# Varying a nanobody against a DUF2795 protein

One helical alanine stands out in the binding site on this bacterial DUF2795 domain-containing protein: small as it is, it meets the starting nanobody's CDR1, CDR3 and framework at once. All structures and binding outcomes here come from computational prediction, and none has been measured.

Target sequence: MAKINPIQLQKHLGGVDYPASKRDLMAAAERNGADDDVRAALEALPDEEYRTPTDVSHALGGQARDRKDGRK

Starting nanobody: QVQLQESGGGLVQPGGSLRLSCAASGFTSSRYYDSWVRQAPGEGREWVSSIYGSDGRAYYADSVKGRFTIARDNVKNTLYLLMDSLKSDDTAVYYCARLWLDDGYLYLSWGQGTQVTVSS

In silico complex, binder last:
């Protein structure tokens, strides 16, 4: 079981141009020296486009969009 | 603190079906999501599917859309992956993972994996 400081996780995503793919997030984390716990957390994210750093934090924290207005 | 235990893997023929289970214990938060991630021999990990605990919204990798269904039983605190129309490319160890936020920290727990082998 891993315990990750979300502020530190976001620092590892510094320099990302949003909107960003999961691949972009993983690449940024690697460049910024993220440890195995941060990398594993990012690997568990859906392969979606993330529009803002806040969207990434919400996804990691288990907040889903309860939007009926969908998107697809 | 959160413990995950996968089961349901096995050997099936192409076109076959399996249901994987991931039993979770020790968890008391409603803010989390569960993922299935697989790893074939000699390859990196590949995300397969996720489901959010709060609303049940599900996400799938393109490689499994239409064939796999993720589901969760809130009473049993158990995650499922229903796999239909299995192909040899689906051969991998399947891991479940749970991510949740508590006390301002992000937590991640992984199961030990269950082997799925699709072979004729």
């Amino acid at each position: 079981m891993a315990k990750i400081n979300p502020i530190q996780l976001q620092k590892h995503l510094g320099g990302v141009d949003y909107p960003a793919s999961k691949r972009d997030l993983m690449a940024a984390a690697e460049r910024n020296g993220a440890d195995d716990d941060v990398r594993a957390a990012l690997e568990a994210l859906p392969d979606e486009e993330y529009r803002t750093p806040t969207d990434v934090s919400h996804a990691l924290g288990g907040q889903a969009r309860d939007r009926k207005d969908g998107r697809k | 603190q959160v413990q995950l235990q996968e089961s349901g893997g096995g050997l099936v023929q192409p076109g076959g079906s399996l249901r994987l289970s991931c039993a979770a214990s020790g968890f008391t938060s409603s803010r989390y999501y569960d993922s299935w991630v697989r790893q074939a021999p000699g390859e990196g990990r590949e995300w397969v599917s996720s489901i959010y605990g709060s609303d049940g919204r599900a996400y799938y990798a393109d490689s499994v859309k239409g064939r796999f269904t993720i589901a969760r039983d809130n009473v049993k605190n158990t995650l499922y992956l229903l796999m239909d129309s299995l192909k040899s490319d689906d051969t991998a160890v399947y891991y479940c993972a749970r991510l949740w936020l508590d006390d301002g920290y992000l937590y991640l727990s992984w199961g030990q994996g269950t082997q799925v082998t699709v072979s004729s």

Numbering runs sequentially along each chain, with no antibody scheme. The alanine is target Ala44. Elsewhere, the binder's CDR3 pairs backbone to backbone with the target strand from Ala2 to Ile4. Each step mutates the incumbent, the best design so far.

## Step 1. G104F

Binder Gly104, in CDR3, only grazes target Pro6. Provided G104F is present, the binder's hold is predicted to loosen, so glycine stays. The new ring lies against target Ile7, but binder Tyr52 loses its hydrogen bond to the backbone of target Ala59. The loop may need glycine's flexibility or small size.

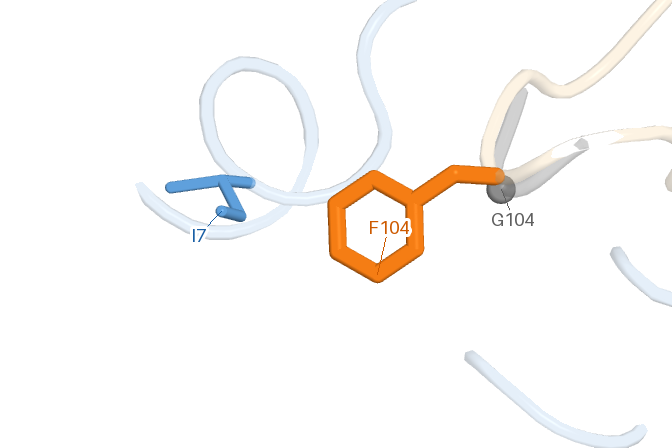
G104F beside target Ile7, with the old residue in gray, the new side chain in orange and the target in blue. Dashes in these pictures mark polar contacts in a single prediction; the discussion ignores those that don't recur across predictions.

## Step 2. Y107E

Binder Tyr107, in CDR3, rests against target Lys3. When Y107E enters the incumbent, predicted binding declines sharply, and the mutation is dropped. Glutamate keeps the contact and adds a salt bridge to that lysine. An exposed charge pair is probably a poor substitute for an aromatic ring lying along the paired strands.

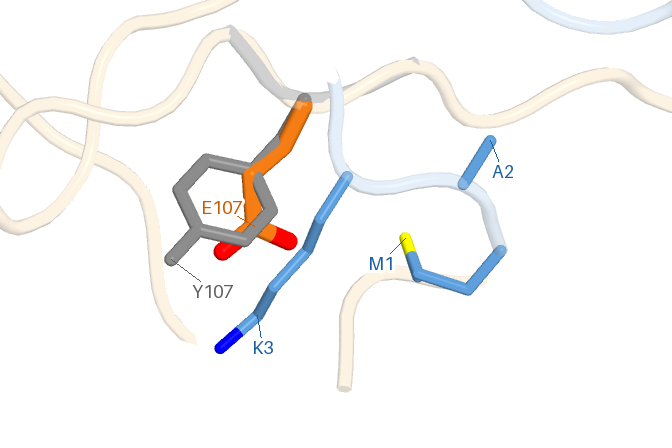
Y107E with target Met1, Ala2 and Lys3.

## Step 3. S35H+W100L

Binder Ser35, in CDR1, touches target Ala44 and hydrogen-bonds to its backbone, while CDR3's Trp100 leans on target Met1. With S35H+W100L, the modelled binder engages the target far less readily, and neither mutation is kept. No reliable arrangement of the complex emerges. Histidine may crowd the alanine, but either change could be responsible.

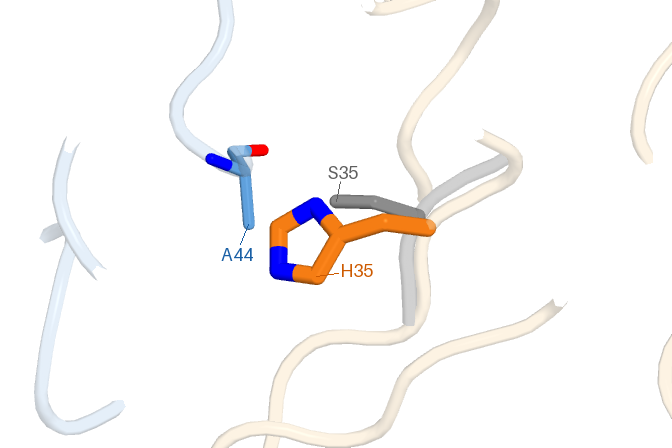
S35H with target Ala44.

## Step 4. R31N+G53A

Binder Arg31, in CDR1, contacts target Gln63, and CDR2's Gly53 has no lasting partner. Set against the incumbent, the R31N+G53A variant shows superior predicted binding and takes its place. Asn31 merely brushes target Gly61 and Gly62, and Ala53 gains no contact. The interface does not explain the improvement, and neither mutation can be credited alone.

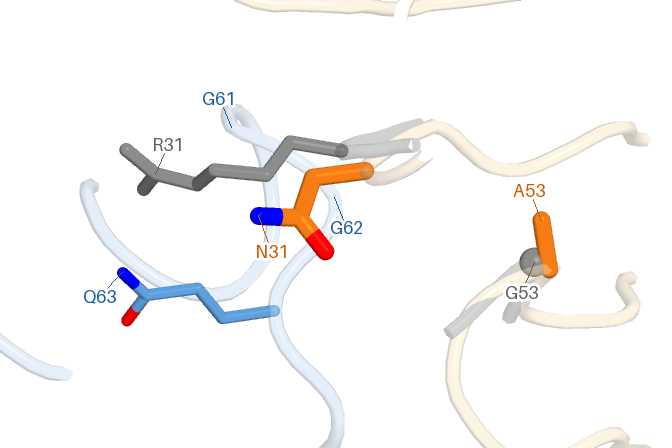
R31N+G53A with target Gly61, Gly62 and Gln63.

## Step 5. Y32R+Y52F

Binder Tyr32, in CDR1, skims target Gly62. CDR2's Tyr52 nestles against target Pro46, Gly62, Gln63 and Ala64 and hydrogen-bonds to the Ala59 backbone. With Y32R+Y52F present, the hold is expected to loosen greatly, so both tyrosines stay. Arg32 remains peripheral, and Phe52 keeps no steady contact. The missing hydroxyl may have anchored the ring, though its effect is not isolated.

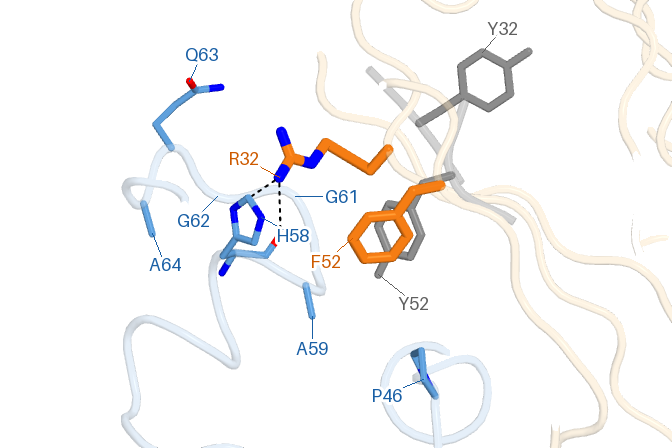
Y32R+Y52F with target Pro46, Ala59 and Gly61 through Ala64.

## Step 6. Y52N+D55G

In CDR2, binder Tyr52 spans target Pro46 and the Gly62 loop, while binder Asp55 just reaches target Ala64. When Y52N+D55G is introduced, computed binding declines, and the pair is discarded. Neither new residue holds a contact, and binder Tyr33 moves from target Leu60 to Pro46. Losing the broad aromatic surface is the likely cost.

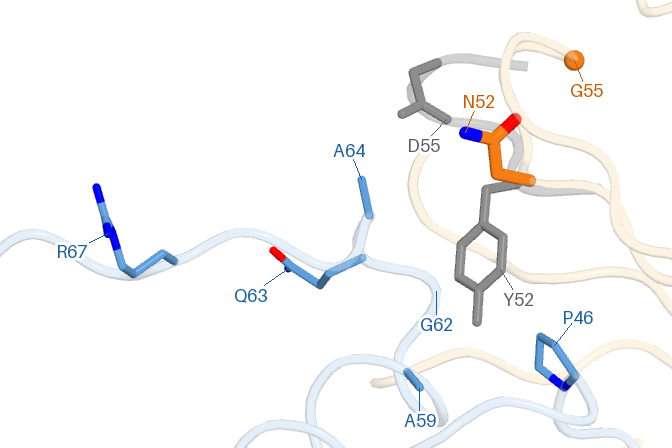
Y52N+D55G with target Pro46, Ala59, Gly62 through Ala64, and Arg67.

## Step 7. D55N

Binder Asp55, lightly touching target Ala64, now changes alone. The D55N variant is compared with the incumbent, and its predicted binding is essentially indistinguishable, so aspartate remains. Asparagine makes the same glancing contact, which suggests that the negative charge matters little at this edge.

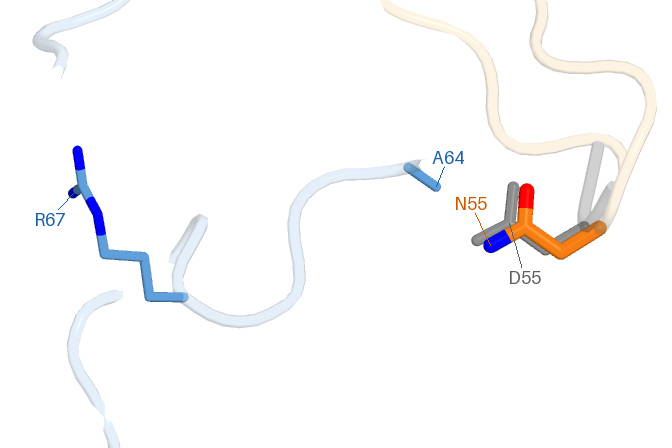
D55N with target Ala64 and Arg67.

## Step 8. Y32S

Binder Tyr32 makes only faint contact with target Gly62. Given Y32S, the predicted grip loosens, and the incumbent stands. Serine brushes the same glycine, but neighboring binder Tyr33 swings from target Leu60 toward Ala44 and Pro46, while binder Ser35 and Trp47 stop pressing on that alanine. The ring at position 32 may help shape CDR1.

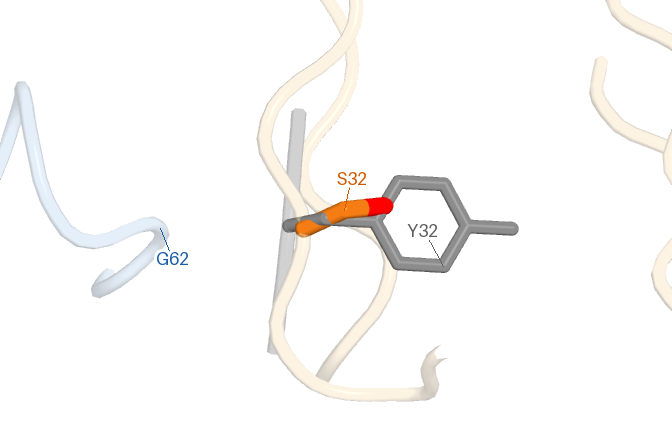
Y32S with target Gly62.

## Step 9. L99I+L108A

In CDR3, binder Leu99 covers target Ala41 and Ala44. Binder Leu108 covers target Ala40 and Ala41 and shares a backbone hydrogen bond with Ala2. On introducing L99I+L108A, modelled binding falls steeply, so both leucines stay. Ile99 reaches only target Ala44, and Ala108 keeps only its backbone bond. Thinner hydrophobic cover over the helix probably accounts for the pair's result.

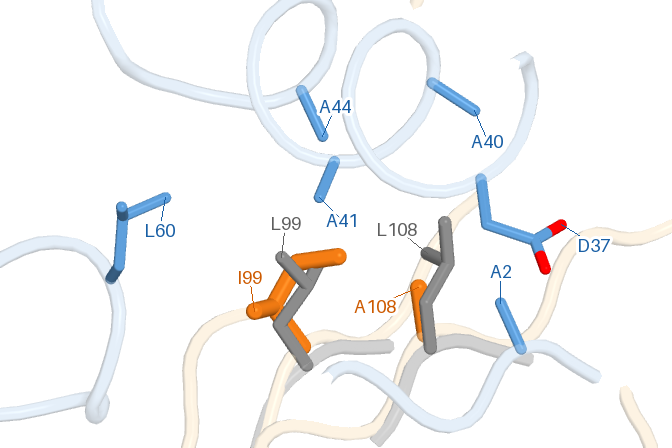
L99I+L108A with target Ala2, Ala40, Ala41 and Ala44.

## Step 10. L108Y

Binder Leu108, seated on target Ala40 and Ala41, is now the sole change. Carrying L108Y, the binder is predicted to bind far less readily, and leucine is retained. Tyrosine keeps the backbone pairing, touches target Ala2, Ile4, Asp37 and Ala40, and hydrogen-bonds to Asp37. However, it leaves target Ala41, and binder Trp47 and Ser50 lose contacts with target Ala44. The larger ring seems to disturb the fit along the helix.

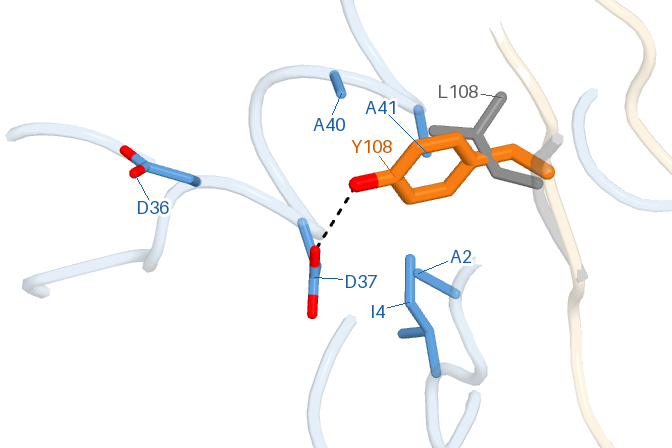
L108Y with target Ala2, Ile4, Asp37, Ala40 and Ala41.

## Step 11. G104V+L108F

Binder Gly104 sits loosely by target Pro6, and binder Leu108 lies over target Ala40 and Ala41. Against the incumbent, G104V+L108F is far inferior in computed binding and is set aside. Val104 gains nothing, while Phe108 keeps leucine's contacts and also presses on target Ala2. Binder Tyr52 loses its hydrogen bond, as with G104F. Extra bulk at either position may strain CDR3.

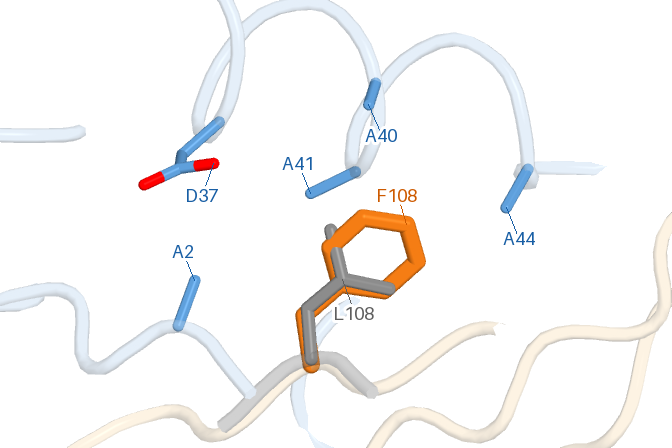
L108F with target Ala2, Asp37, Ala40, Ala41 and Ala44.

## Step 12. Y32L+S50V

Binder Tyr32 grazes target Gly62, and CDR2's Ser50 hydrogen-bonds to the backbone of target Ala44. Provided Y32L+S50V is present, the hold is expected to loosen markedly, so neither is kept. Leu32 has no steady partner, and Val50, lacking a hydroxyl, only skims target Ala44 and Pro46. Binder Ser35 also lets go of that alanine. Losing both serine bonds plausibly hurts, though Y32L may contribute.

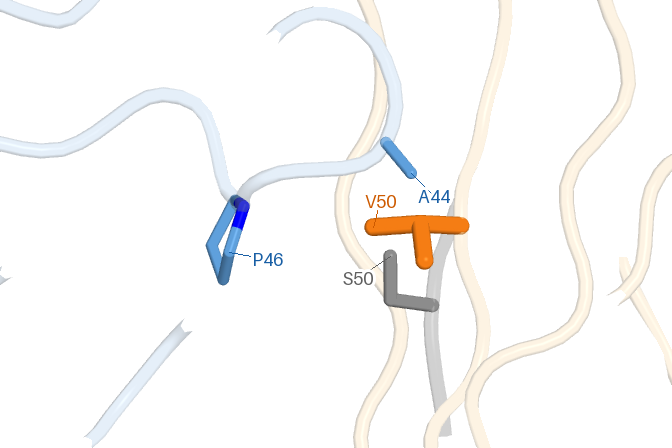
S50V with target Ala44 and Pro46.

## Step 13. Y59G

Binder Tyr59, in CDR2, lies across target Pro46 and Glu48. When Y59G enters the incumbent, predicted binding declines, and tyrosine stays. Glycine reaches neither residue, and binder Ser50 and Tyr52 lose their hydrogen bonds to the target, although binder Tyr33 gains one. The ring probably both covers the proline and steadies CDR2.

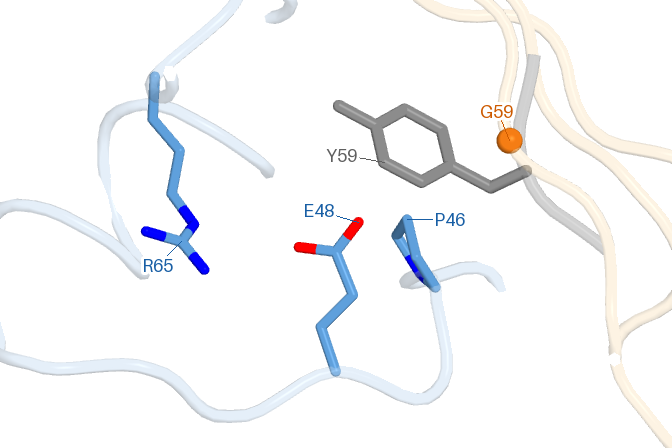
Y59G with target Pro46, Glu48 and Arg65.

## Step 14. Y33I

Binder Tyr33, in CDR1, contacts target Leu60 and Gly62. With Y33I, the nanobody is predicted to bind more readily and becomes the incumbent. Isoleucine sits against target Pro46 and Gly62. Binder Ser50 now meets that proline too, and binder Leu99 trades target Ala44 for Leu60. A compact hydrophobic side chain may let the surfaces settle together, outweighing the loss of binder Tyr52's hydrogen bond.

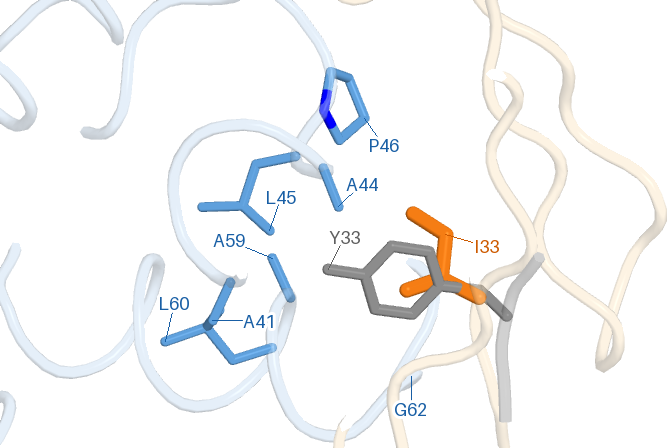
Y33I with target Ala44, Pro46, Ala59, Leu60 and Gly62.

## Step 15. S50R+W100L

Binder Ser50 bonds to target Ala44 and touches Pro46, while binder Trp100 rests on target Met1. Set against the incumbent, S50R+W100L has greatly inferior predicted binding and is dropped. Arg50 forms salt bridges with target Glu43 and Asp47 but approaches the positively charged Lys22. Leu100 makes no lasting contact. The whole binder shifts, losing Ile33's contacts and Ser35's hydrogen bond. Arginine may be too large here, yet W100L, shared with step 3, could also be responsible.

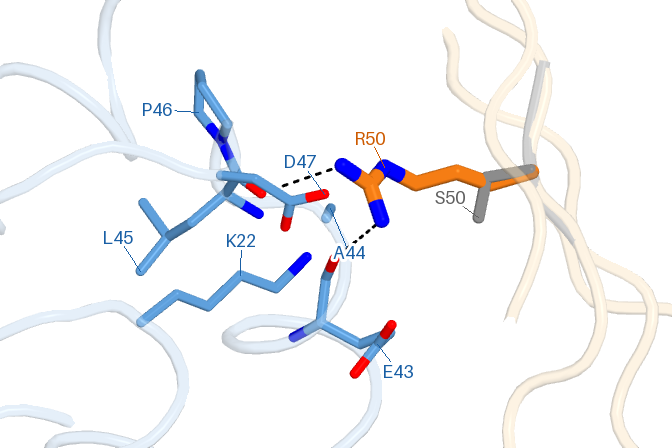
S50R near target Lys22, Glu43 and Asp47, with the old binder laid onto the new pose.

## Step 16. I33M+R57A

Binder Ile33 touches target Pro46 and Gly62, and CDR2's Arg57 hydrogen-bonds to the backbone of target Asp66. With I33M+R57A present, the modelled hold stays about the same, so the incumbent is retained. Met33 meets target Leu45 and Pro46, and Ala57 contacts nothing. Binder Arg45 gains a salt bridge to target Glu43, and binder Leu101 a backbone bond to target Gly61. Gains and losses may cancel.

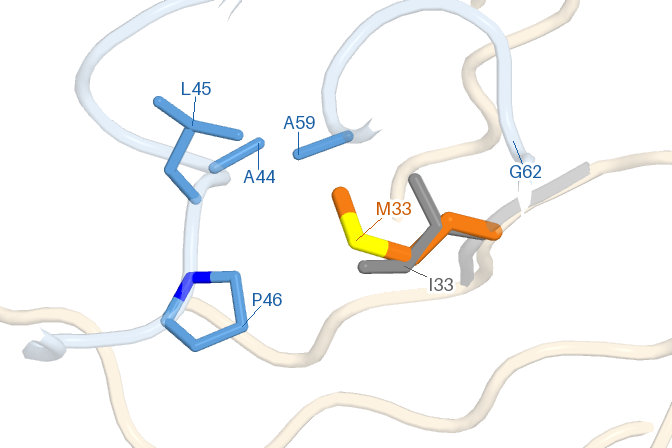
I33M with target Ala44, Leu45, Pro46, Ala59 and Gly62.

## Step 17. Y32N

Binder Tyr32 lightly brushes target Gly61 and Gly62. When Y32N is introduced, computed binding declines, and tyrosine remains. Asparagine still grazes target Gly62, so the contacts explain little. Every variant replacing this tyrosine fares worse, consistent with a role in supporting the binder's own loop.

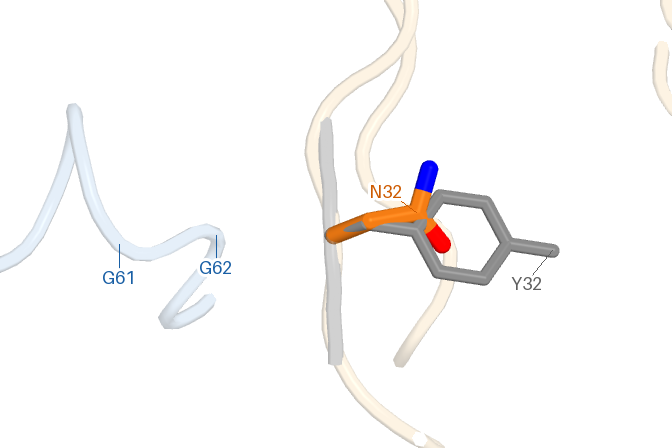
Y32N with target Gly61 and Gly62.

## Step 18. D102E

Binder Asp102, in CDR3, has no persistent contact with the target. Bearing D102E, the binder is predicted to bind much as before, and the mutation is not adopted. Glutamate also stays clear, so a longer side chain of the same charge probably changes little.

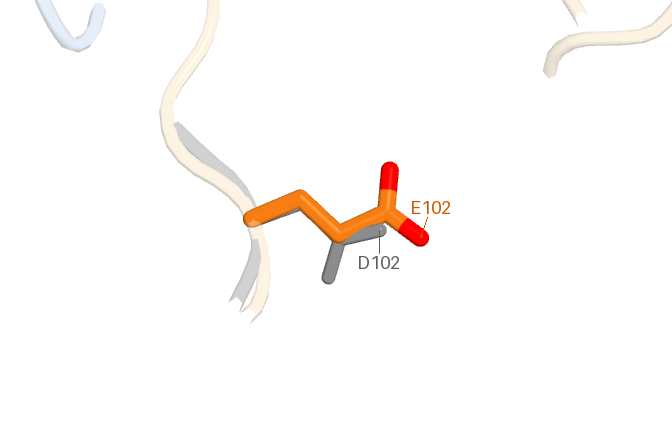
D102E, with no target residue close enough to draw.

## What the target asks of a binder

The best design carries R31N+G53A+Y33I, and its predicted binding is far better than the start's, with a confidently modelled interface.

Final nanobody: QVQLQESGGGLVQPGGSLRLSCAASGFTSSNYIDSWVRQAPGEGREWVSSIYASDGRAYYADSVKGRFTIARDNVKNTLYLLMDSLKSDDTAVYYCARLWLDDGYLYLSWGQGTQVTVSS

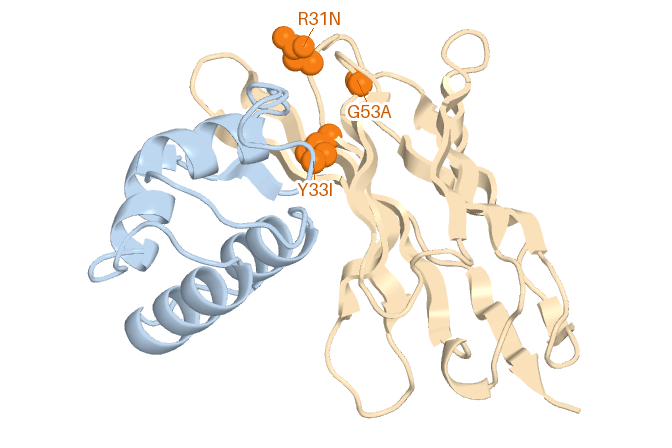
The final complex, with the target in pale blue, the binder in pale orange and side chains that differ from the start as orange spheres.

The predictions favor a close fit around target Ala44 and Pro46. On the binder, that means small hydrogen-bonding serines at 35 and 50, an aliphatic residue such as isoleucine at 33, and aromatic cover from Trp47 and Tyr59. Binder Tyr52 covers the target loop from Gly62 to Ala64, and binder Tyr32 appears worth keeping despite its slight contact.

In CDR3, the models favor leucines at 99 and 108 over the alanine-rich helix, backbone pairing through Leu106 and Leu108, tyrosine at 107 and glycine at 104. Binder positions 55 and 102 tolerate conservative changes. The predictions argue against stripping away the tyrosines at 32, 52 and 59, adding bulk at 104 or 108, and giving up a snug contact for an extra salt bridge or hydrogen bond.